The target was a type II toxin-antitoxin system VapC family toxin from Pyrococcus kukulkanii.

Target sequence: MYDVNVFIYWLTSHPEFGKKAKMWIKRMERGGEYITSSLTLYEVAVIISGLVNKSLRDREFLEKTLTPLLEIQNLRIEPLLKQDFVNALSIAKKYKLDLEDSLHLSRGN

Starting minibinder sequence: ESLFERLMREARESGDTEKALAAMRQALRQLIREAGLKDPESRREAEEMAEIMLDMFEIIVRREQN

This is the structural model for those sequences.
């Protein structure tokens, strides 16, 4: 949920929100038990692939993008459920449109 | 126990990653059939997504076995 944007800002070192995102990651690693889903990993991969213009079928890209997420201490990956797969179909379509809109807005279009 | 947790556990116990990947692929194809997608384009998108998720599963499983 809120973790998709945090992961994106963290991984891209976003100029405005990257510092705050890194702080949340470090808080997560200091203690406790945090859970995210396989769907969240997919969402992050979709968004990053659009930003850097890579195919999600590029295995090297996929591995490089996911590895930092898999290395976060105290973060557990929640199981893939049928509902997660259905939701992922909707999310992939949504994020493709949102990404294109974001890029056009940055150009003033 | 979910499908992902079960297949992850089975891959760990057997050490047979290729068998676990084949089982996950078959399970994802079954989920697409059960979803009942009527539009051919939507079905094609679901199959592509399933292949991407399978690649992600492989990365996770192989990383844990090292």
């Amino acid at each position: 949920m809120y973790d998709v944007n945090v992961f994106i800002y963290w991984l891209t070192s976003h100029p405005e929100f990257g510092k705050k995102a890194k702080m949340w990651i470090k808080r997560m690693e200091r203690g406790g038990e945090y859970i995210t889903s396989s769907l969240t990993l997919y969402e992050v991969a979709v968004i990053i692939s659009g930003l850097v213009n890579k195919s999600l079928r590029d295995r090297e890209f996929l591995e490089k993008t996911l590895t930092p997420l898999l290395e976060i201490q105290n973060l557990r990956i929640e199981p893939l459920l049928k509902q997660d797969f259905v939701n992922a179909l909707s999310i992939a379509k949504k994020y493709k449109l949102d990404l294109e809109d974001s890029l056009h807005l940055s150009r003033g279009n | 126990e979910s499908l992902f947790e079960r297949l992850m556990r089975e891959a760990r116990e057997s050490g047979d990653t290729e068998k676990a990947l084949a089982a996950m692929r078959q399970a994802l194809r079954q989920l697409i059939r059960e979803a009942g997608l009527k539009d051919p384009e939507s079905r094609r998108e679901a199959e592509e997504m399933a292949e991407i998720m399978l690649d992600m599963f492989e990365i996770i499983v192989r990383r844990e076995q090292n």

All structures and binding effects described here were computed, and would need to be confirmed by experiment.

As long as Leu3Arg and Ile52Pro were included, the binder was predicted to underperform the parent sequence, initially the starting design. Leu3, in the binder's first helix, had made no steady contact, whereas Ile52, in the third, had rested against the target's Tyr42 and Leu56. The variant could not be placed reliably on the target. Proline lacks a backbone amide hydrogen and may have disrupted the third helix. The parent was kept.

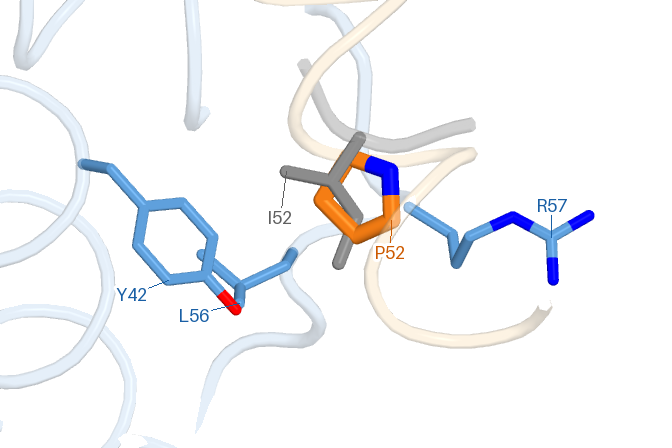
Ile52Pro near the target's Tyr42, Leu56 and Arg57, with the old side chain in gray, the new in orange and target residues in blue. Only one of the repeated predictions is pictured each time, with dashes for its possible hydrogen bonds; the text counts only contacts that most of the models share.

The Glu5Asp and Ala35Leu variant, set against the parent sequence, was predicted to bind tighter. Glu5 had touched the target's Pro79; the shorter aspartate lay against Leu81 and hydrogen-bonded to the backbone of Lys82, which the binder's Phe4 now also reached. In the second helix, leucine met the target's Phe85 where alanine had made no steady contact. Either the hydrogen bond or the added cover for an aromatic ring could have helped, and both substitutions entered the parent.

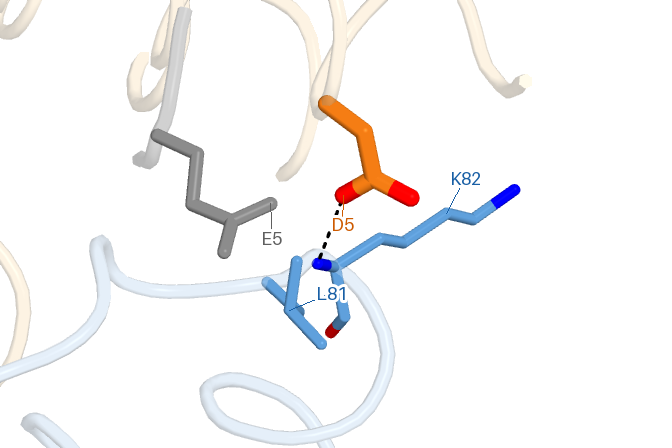
Glu5Asp beside the target's Leu81 and Lys82, with the old binder laid onto the new pose.

Computationally, the binder carrying Phe4Gln and Leu31Met bound unfavorably compared with the parent sequence. Phe4 had lain along the target's loop at Leu80 and Leu81, extending to Lys82. Glutamine traded this packing for contact with Pro79 and a hydrogen bond to the Leu80 backbone. Met31 kept the leucine's contact with the target's Phe85 but lost Lys82. The new bond apparently did not repay the lost packing, and neither change was retained.

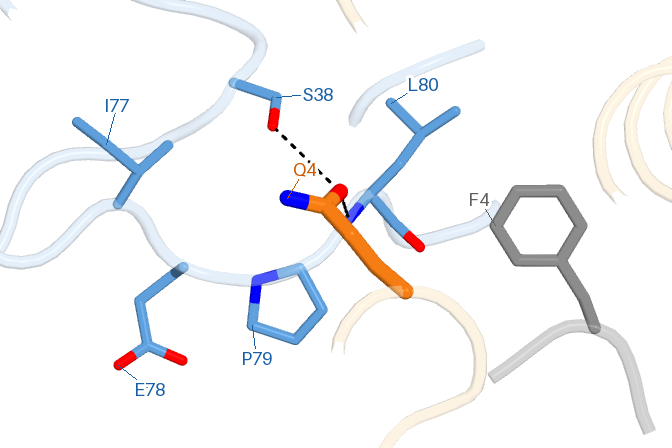
Phe4Gln near the target's Ile77, Glu78, Pro79 and Leu80, with the old binder laid onto the new pose.

As a variant of the parent sequence, Phe4Tyr with Ile59Ala was predicted to be a much weaker binder. Tyrosine preserved the phenylalanine's contacts and added a hydrogen bond to the target's Leu80 backbone. Ile59, in the binder's third helix, had fitted against the target's Arg59, Leu62 and Glu63, and alanine held none of them steadily. That truncation was the likelier cause, and the parent stood.

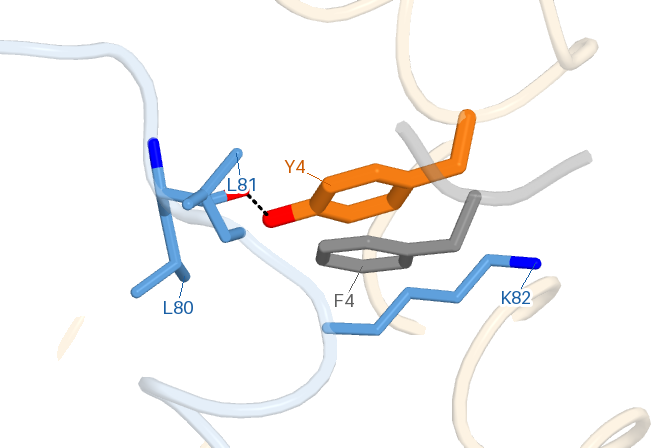
Phe4Tyr alongside the target's Leu80, Leu81 and Lys82.

For the Leu35Val and Glu58Met variant, the computed verdict was impaired binding. Valine fell short of the target's Phe85. Methionine gave up the salt bridge between Glu58 and the target's Arg59 and found no steady partner. Although the binder's Met8 and Asp55 picked up contacts, the loss of both nonpolar reach and a charge pair probably outweighed them. The variant was discarded.

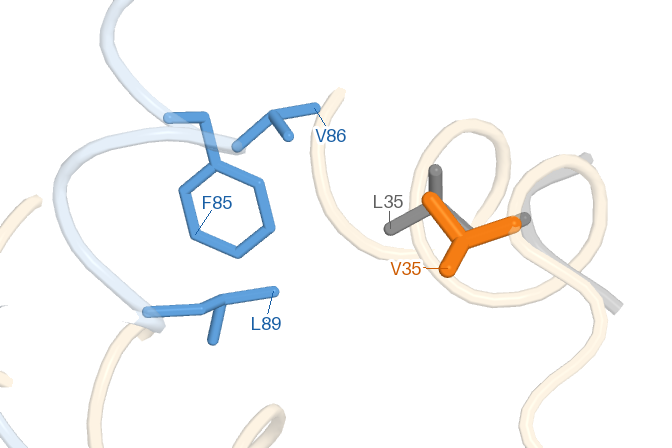
Leu35Val facing the target's Phe85, Val86 and Leu89.

With Phe4Gln and Ile32Val included, the binder was expected to underperform the parent sequence. Glutamine again hydrogen-bonded to the target's Leu80 backbone, and touched Pro79 and Leu80, but surrendered Leu81 and Lys82. Val32 still met the target's Phe85, as isoleucine had, while the binder's Leu28 lost it. A second setback with glutamine suggested that this loop suited an aromatic ring, though neither variant isolated the change. The parent was unchanged.

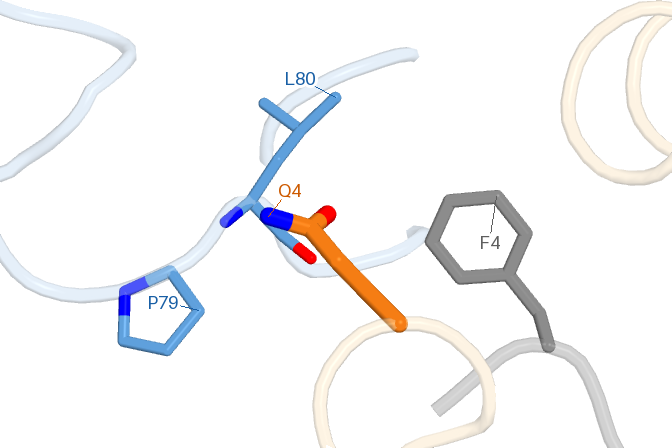
Phe4Gln beside the target's Pro79 and Leu80, with the old binder laid onto the new pose.

Met56Gln with Ile59Val, versus the parent sequence, gave far weaker predicted binding. Met56 had occupied a hydrophobic patch formed by the target's Leu41, Tyr42, Leu62 and Leu66; glutamine retained only Tyr42 and Leu66. Valine lost the isoleucine's hold on the target's Arg59 and Leu62 and merely grazed Glu63 and Leu70. A polar amide among leucines and a shortened neighbor plausibly both hurt, and neither was adopted.

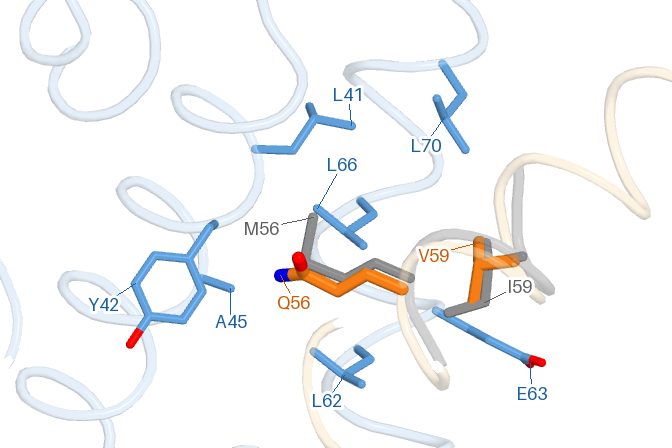
Met56Gln and Ile59Val against the target's Leu41, Tyr42, Leu62, Glu63, Leu66 and Leu70.

In the calculations, the binder carrying Leu28Phe and Leu31Glu bound less favorably than the parent sequence. Phe28 added the target's Leu80 to the leucine's contact with Phe85. Glu31 left Phe85 and, despite touching Lys82, formed no salt bridge with it. The binder's Met49 also lost Phe85. A carboxylate was probably a poor replacement for leucine at the edge of that ring, and the pair was dropped.

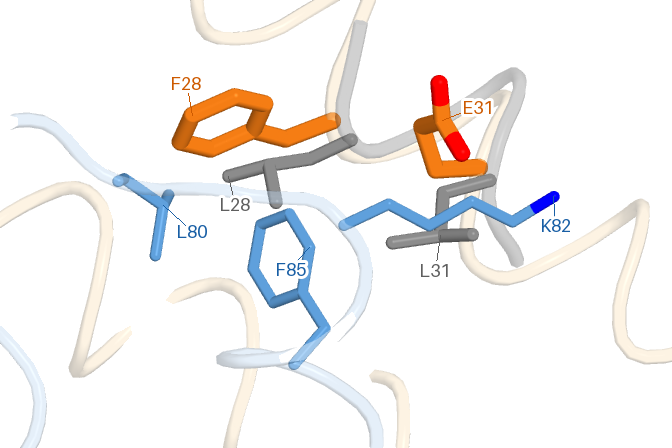
Leu28Phe and Leu31Glu near the target's Leu80, Lys82 and Phe85.

As a variant of the parent sequence, Phe4Tyr with Met53Phe was predicted to be a stronger binder. Tyr4 again kept the ring's packing while hydrogen-bonding to the target's Leu80 backbone. Phe53, in the third helix, kept the methionine's contacts with the target's Tyr42, Leu80 and Phe85 and extended to Ser38 and Ala88; the binder's Phe57 also reached Leu80. A broad, rigid ring may have filled this partly aromatic hollow better, although the credit could not be divided. Both substitutions were carried forward.

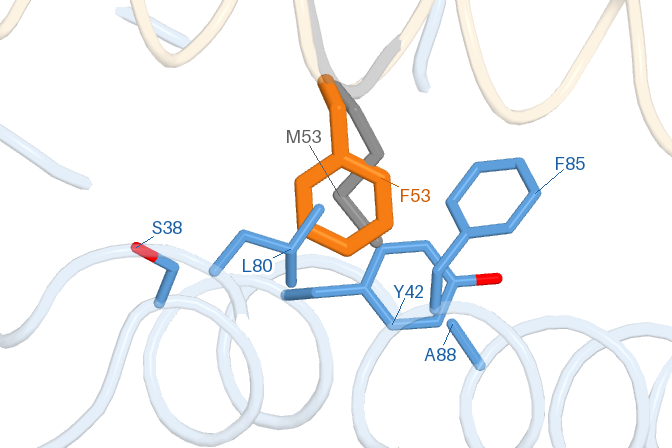
Met53Phe among the target's Ser38, Tyr42, Leu80, Phe85 and Ala88.

The modelled verdict on Leu35Ile with Glu51Leu was an impaired binder. Isoleucine kept the target's Phe85 and added Val86, while Leu51 settled against the target's Arg57, which glutamate had only brushed. These local gains did not explain the result. Elsewhere, however, the binder's Tyr4 and Phe57 both stopped packing against the target's Leu80, hinting at a less snug fit overall. The parent was retained.

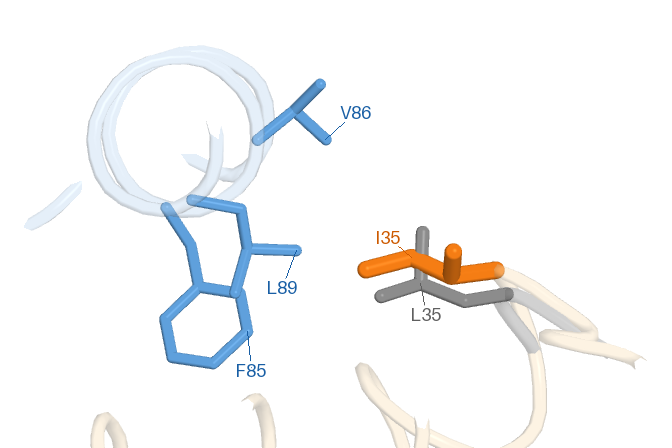
Leu35Ile facing the target's Phe85, Val86 and Leu89.

As long as Met49His and Arg63Ser were present, the binder was predicted to fall behind the parent sequence. Met49 had spanned the target's Tyr42, Phe85, Ala88 and Leu89. Histidine hydrogen-bonded to Tyr42 but packed only against Leu89. Ser63 still touched the target's Leu70, without the arginine's hydrogen bond to its backbone. The largely nonpolar site around position 49 seemed better served by flexible methionine, and the variant was set aside.

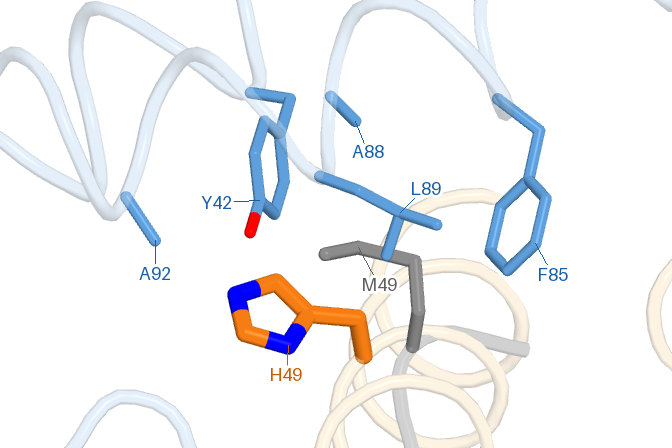
Met49His near the target's Tyr42, Phe85, Ala88, Leu89 and Ala92.

The Leu35Val and Ile52Ser variant, compared with the parent sequence, was predicted to bind far more weakly. Leu35 had covered the target's Phe85, and Ile52 had contacted Tyr42, Leu56 and Arg57. No dependable bound arrangement emerged, so new contacts could not be assigned. Since the earlier variant with Val35 had still docked, a small polar residue at position 52 was the stronger suspect. Neither change was kept.

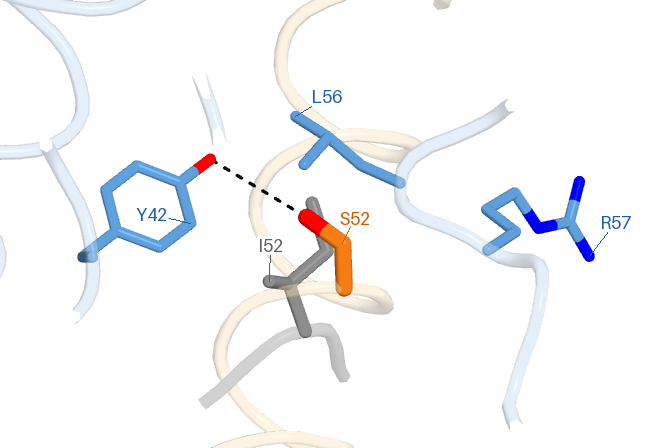
Ile52Ser near the target's Tyr42, Leu56 and Arg57.

Computationally, the binder bearing Arg12Ile and Ile52Val compared unfavorably with the parent sequence. Ile12, in the first helix, touched the target's Pro79 as arginine had. Val52 held the target's Tyr42 and Leu56 but no longer reached Arg57, which the binder's Glu51 now met. The binder's Ala46 and Phe57 also lost contacts. Position 52 again appeared to need bulk, though removing Arg12 could have contributed. The parent stood.

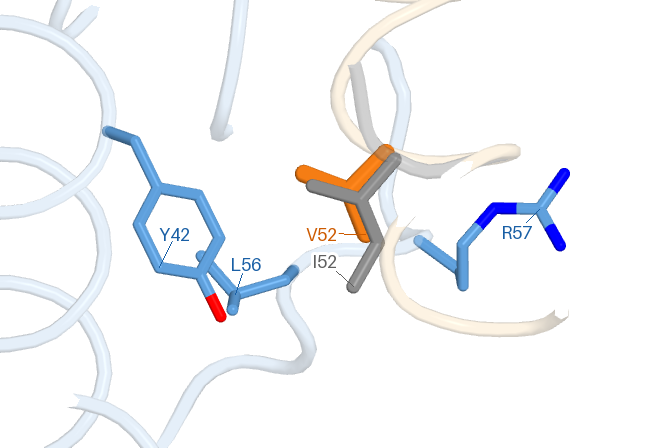
Ile52Val beside the target's Tyr42, Leu56 and Arg57.

As a variant of the parent sequence, Glu34Asp with Glu58Ser was expected to be a weaker binder. Aspartate kept the charge at position 34 but was apparently too short to sustain the salt bridge to the target's Lys82. Ser58 replaced packing and a salt bridge at the target's Arg59 with a hydrogen bond, and the binder's Phe53 lost the target's Phe85. Weakened charge pairing was a reasonable explanation, and the variant was not pursued.

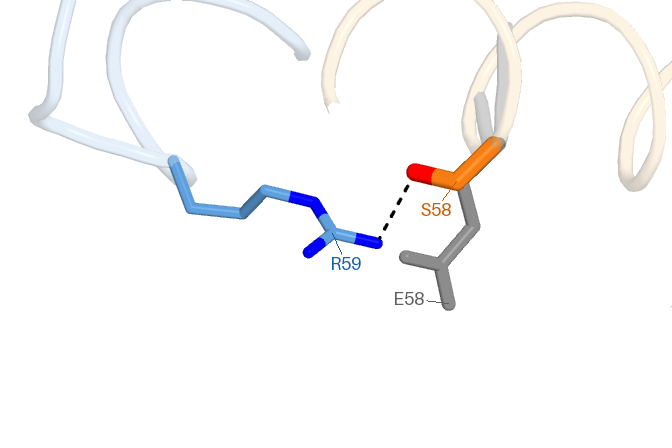
Glu58Ser beside the target's Arg59.

For Leu31Trp with Ala50Leu, the predicted verdict was severely impaired binding. Tryptophan added the target's Leu80 and Leu81 to the leucine's contacts with Lys82 and Phe85, but the binder's Tyr4 lost Lys82 and its hydrogen bond to Leu80. Leu50 only skimmed Phe85, against which alanine had fitted. The larger side chains probably crowded an already filled region, and both were rejected.

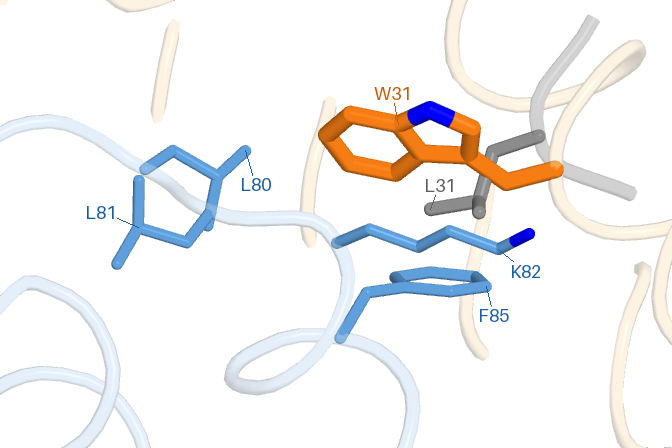
Leu31Trp against the target's Leu80, Leu81, Lys82 and Phe85.

With Ser2Tyr and Leu31Tyr included, the binder was predicted to fall far short of the parent sequence. Ser2, in the binder's opening loop, had grazed the target's Lys82; tyrosine found no steady partner there. Tyr31 kept the leucine's contacts, but the binder's Tyr4, Arg12 and Leu35 lost the target's Lys82, Pro79 and Phe85, respectively. As with tryptophan, a ring at position 31 seemed to displace its neighbors. The parent was kept.

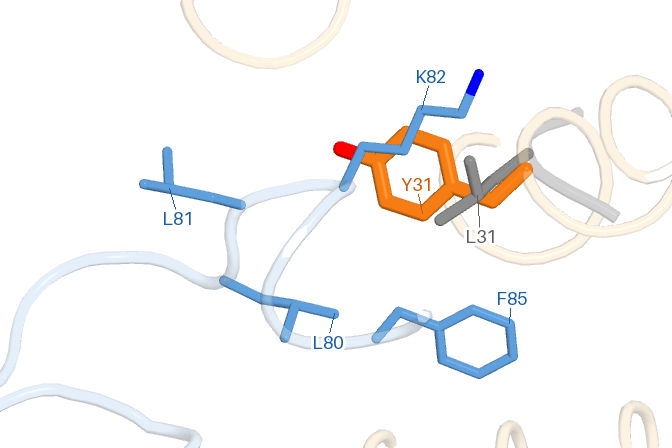
Leu31Tyr against the target's Leu80, Leu81, Lys82 and Phe85.

The Ile52Tyr and Arg63His variant, versus the parent sequence, was predicted to bind tighter. Tyrosine gave up the target's Tyr42 but kept Leu56 and Arg57, perhaps offering that loop a broader face. His63 stayed against the target's Leu70 without the backbone hydrogen bond. Elsewhere, the binder's Asp5 regained the target's Leu81 and the Lys82 backbone, while Glu34 lost its salt bridge. These exchanges did not clearly explain the gain, and both substitutions were adopted.

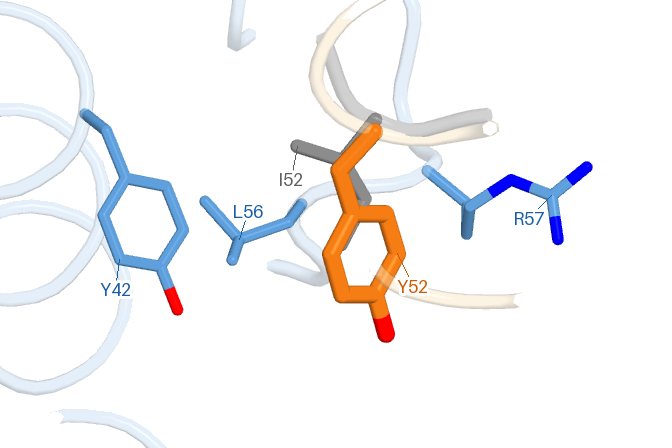
Ile52Tyr beside the target's Tyr42, Leu56 and Arg57.

This variant was the best overall. It combined Phe4Tyr, Glu5Asp, Ala35Leu, Ile52Tyr, Met53Phe and Arg63His, had a confidently modelled interface, and was predicted to bind far better than the starting design.

Final sequence: ESLYDRLMREARESGDTEKALAAMRQALRQLIRELGLKDPESRREAEEMAEYFLDMFEIIVRHEQN

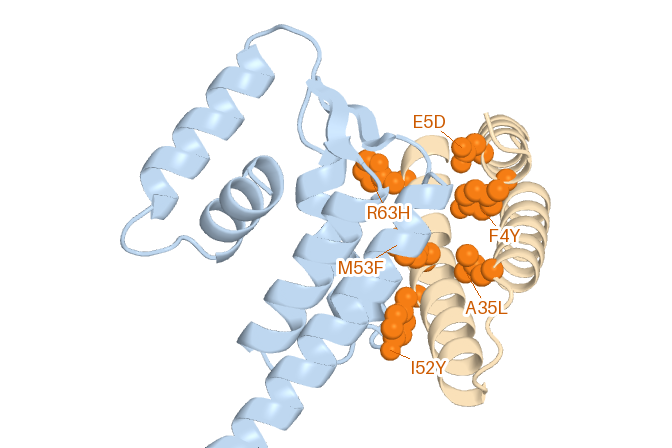
The final complex, with the target in pale blue, the binder in pale orange and side chains that differ from the start as orange spheres.

Because substitutions were tested in pairs, preferences at single positions remained inferences. The predictions favored a hydrophobic third helix: methionine at binder position 49 and phenylalanine at 53 between the target's Tyr42 and Phe85, a large side chain at 52 against Leu56 and Arg57, and Met56, Ile59 and Ile60 along the target's leucine-rich patch. Around the target's Phe85, they favored close-fitting aliphatic residues, namely the binder's Leu28, Leu31, Ile32, Leu35 and Ala50.

At the margins, the predictions favored the binder's Tyr4 and Asp5, which combined packing with hydrogen bonds to the backbone of the target's Leu80 and Lys82, and acidic residues at binder positions 55 and 58 opposite the target's Arg57 and Arg59. They weighed against proline or small residues at binder position 52, shortening at 35 or 59, polar replacements at 4, 49 or 56, and rings at 31. An added contact or hydrogen bond was generally a poor trade when existing nonpolar packing was lost with it.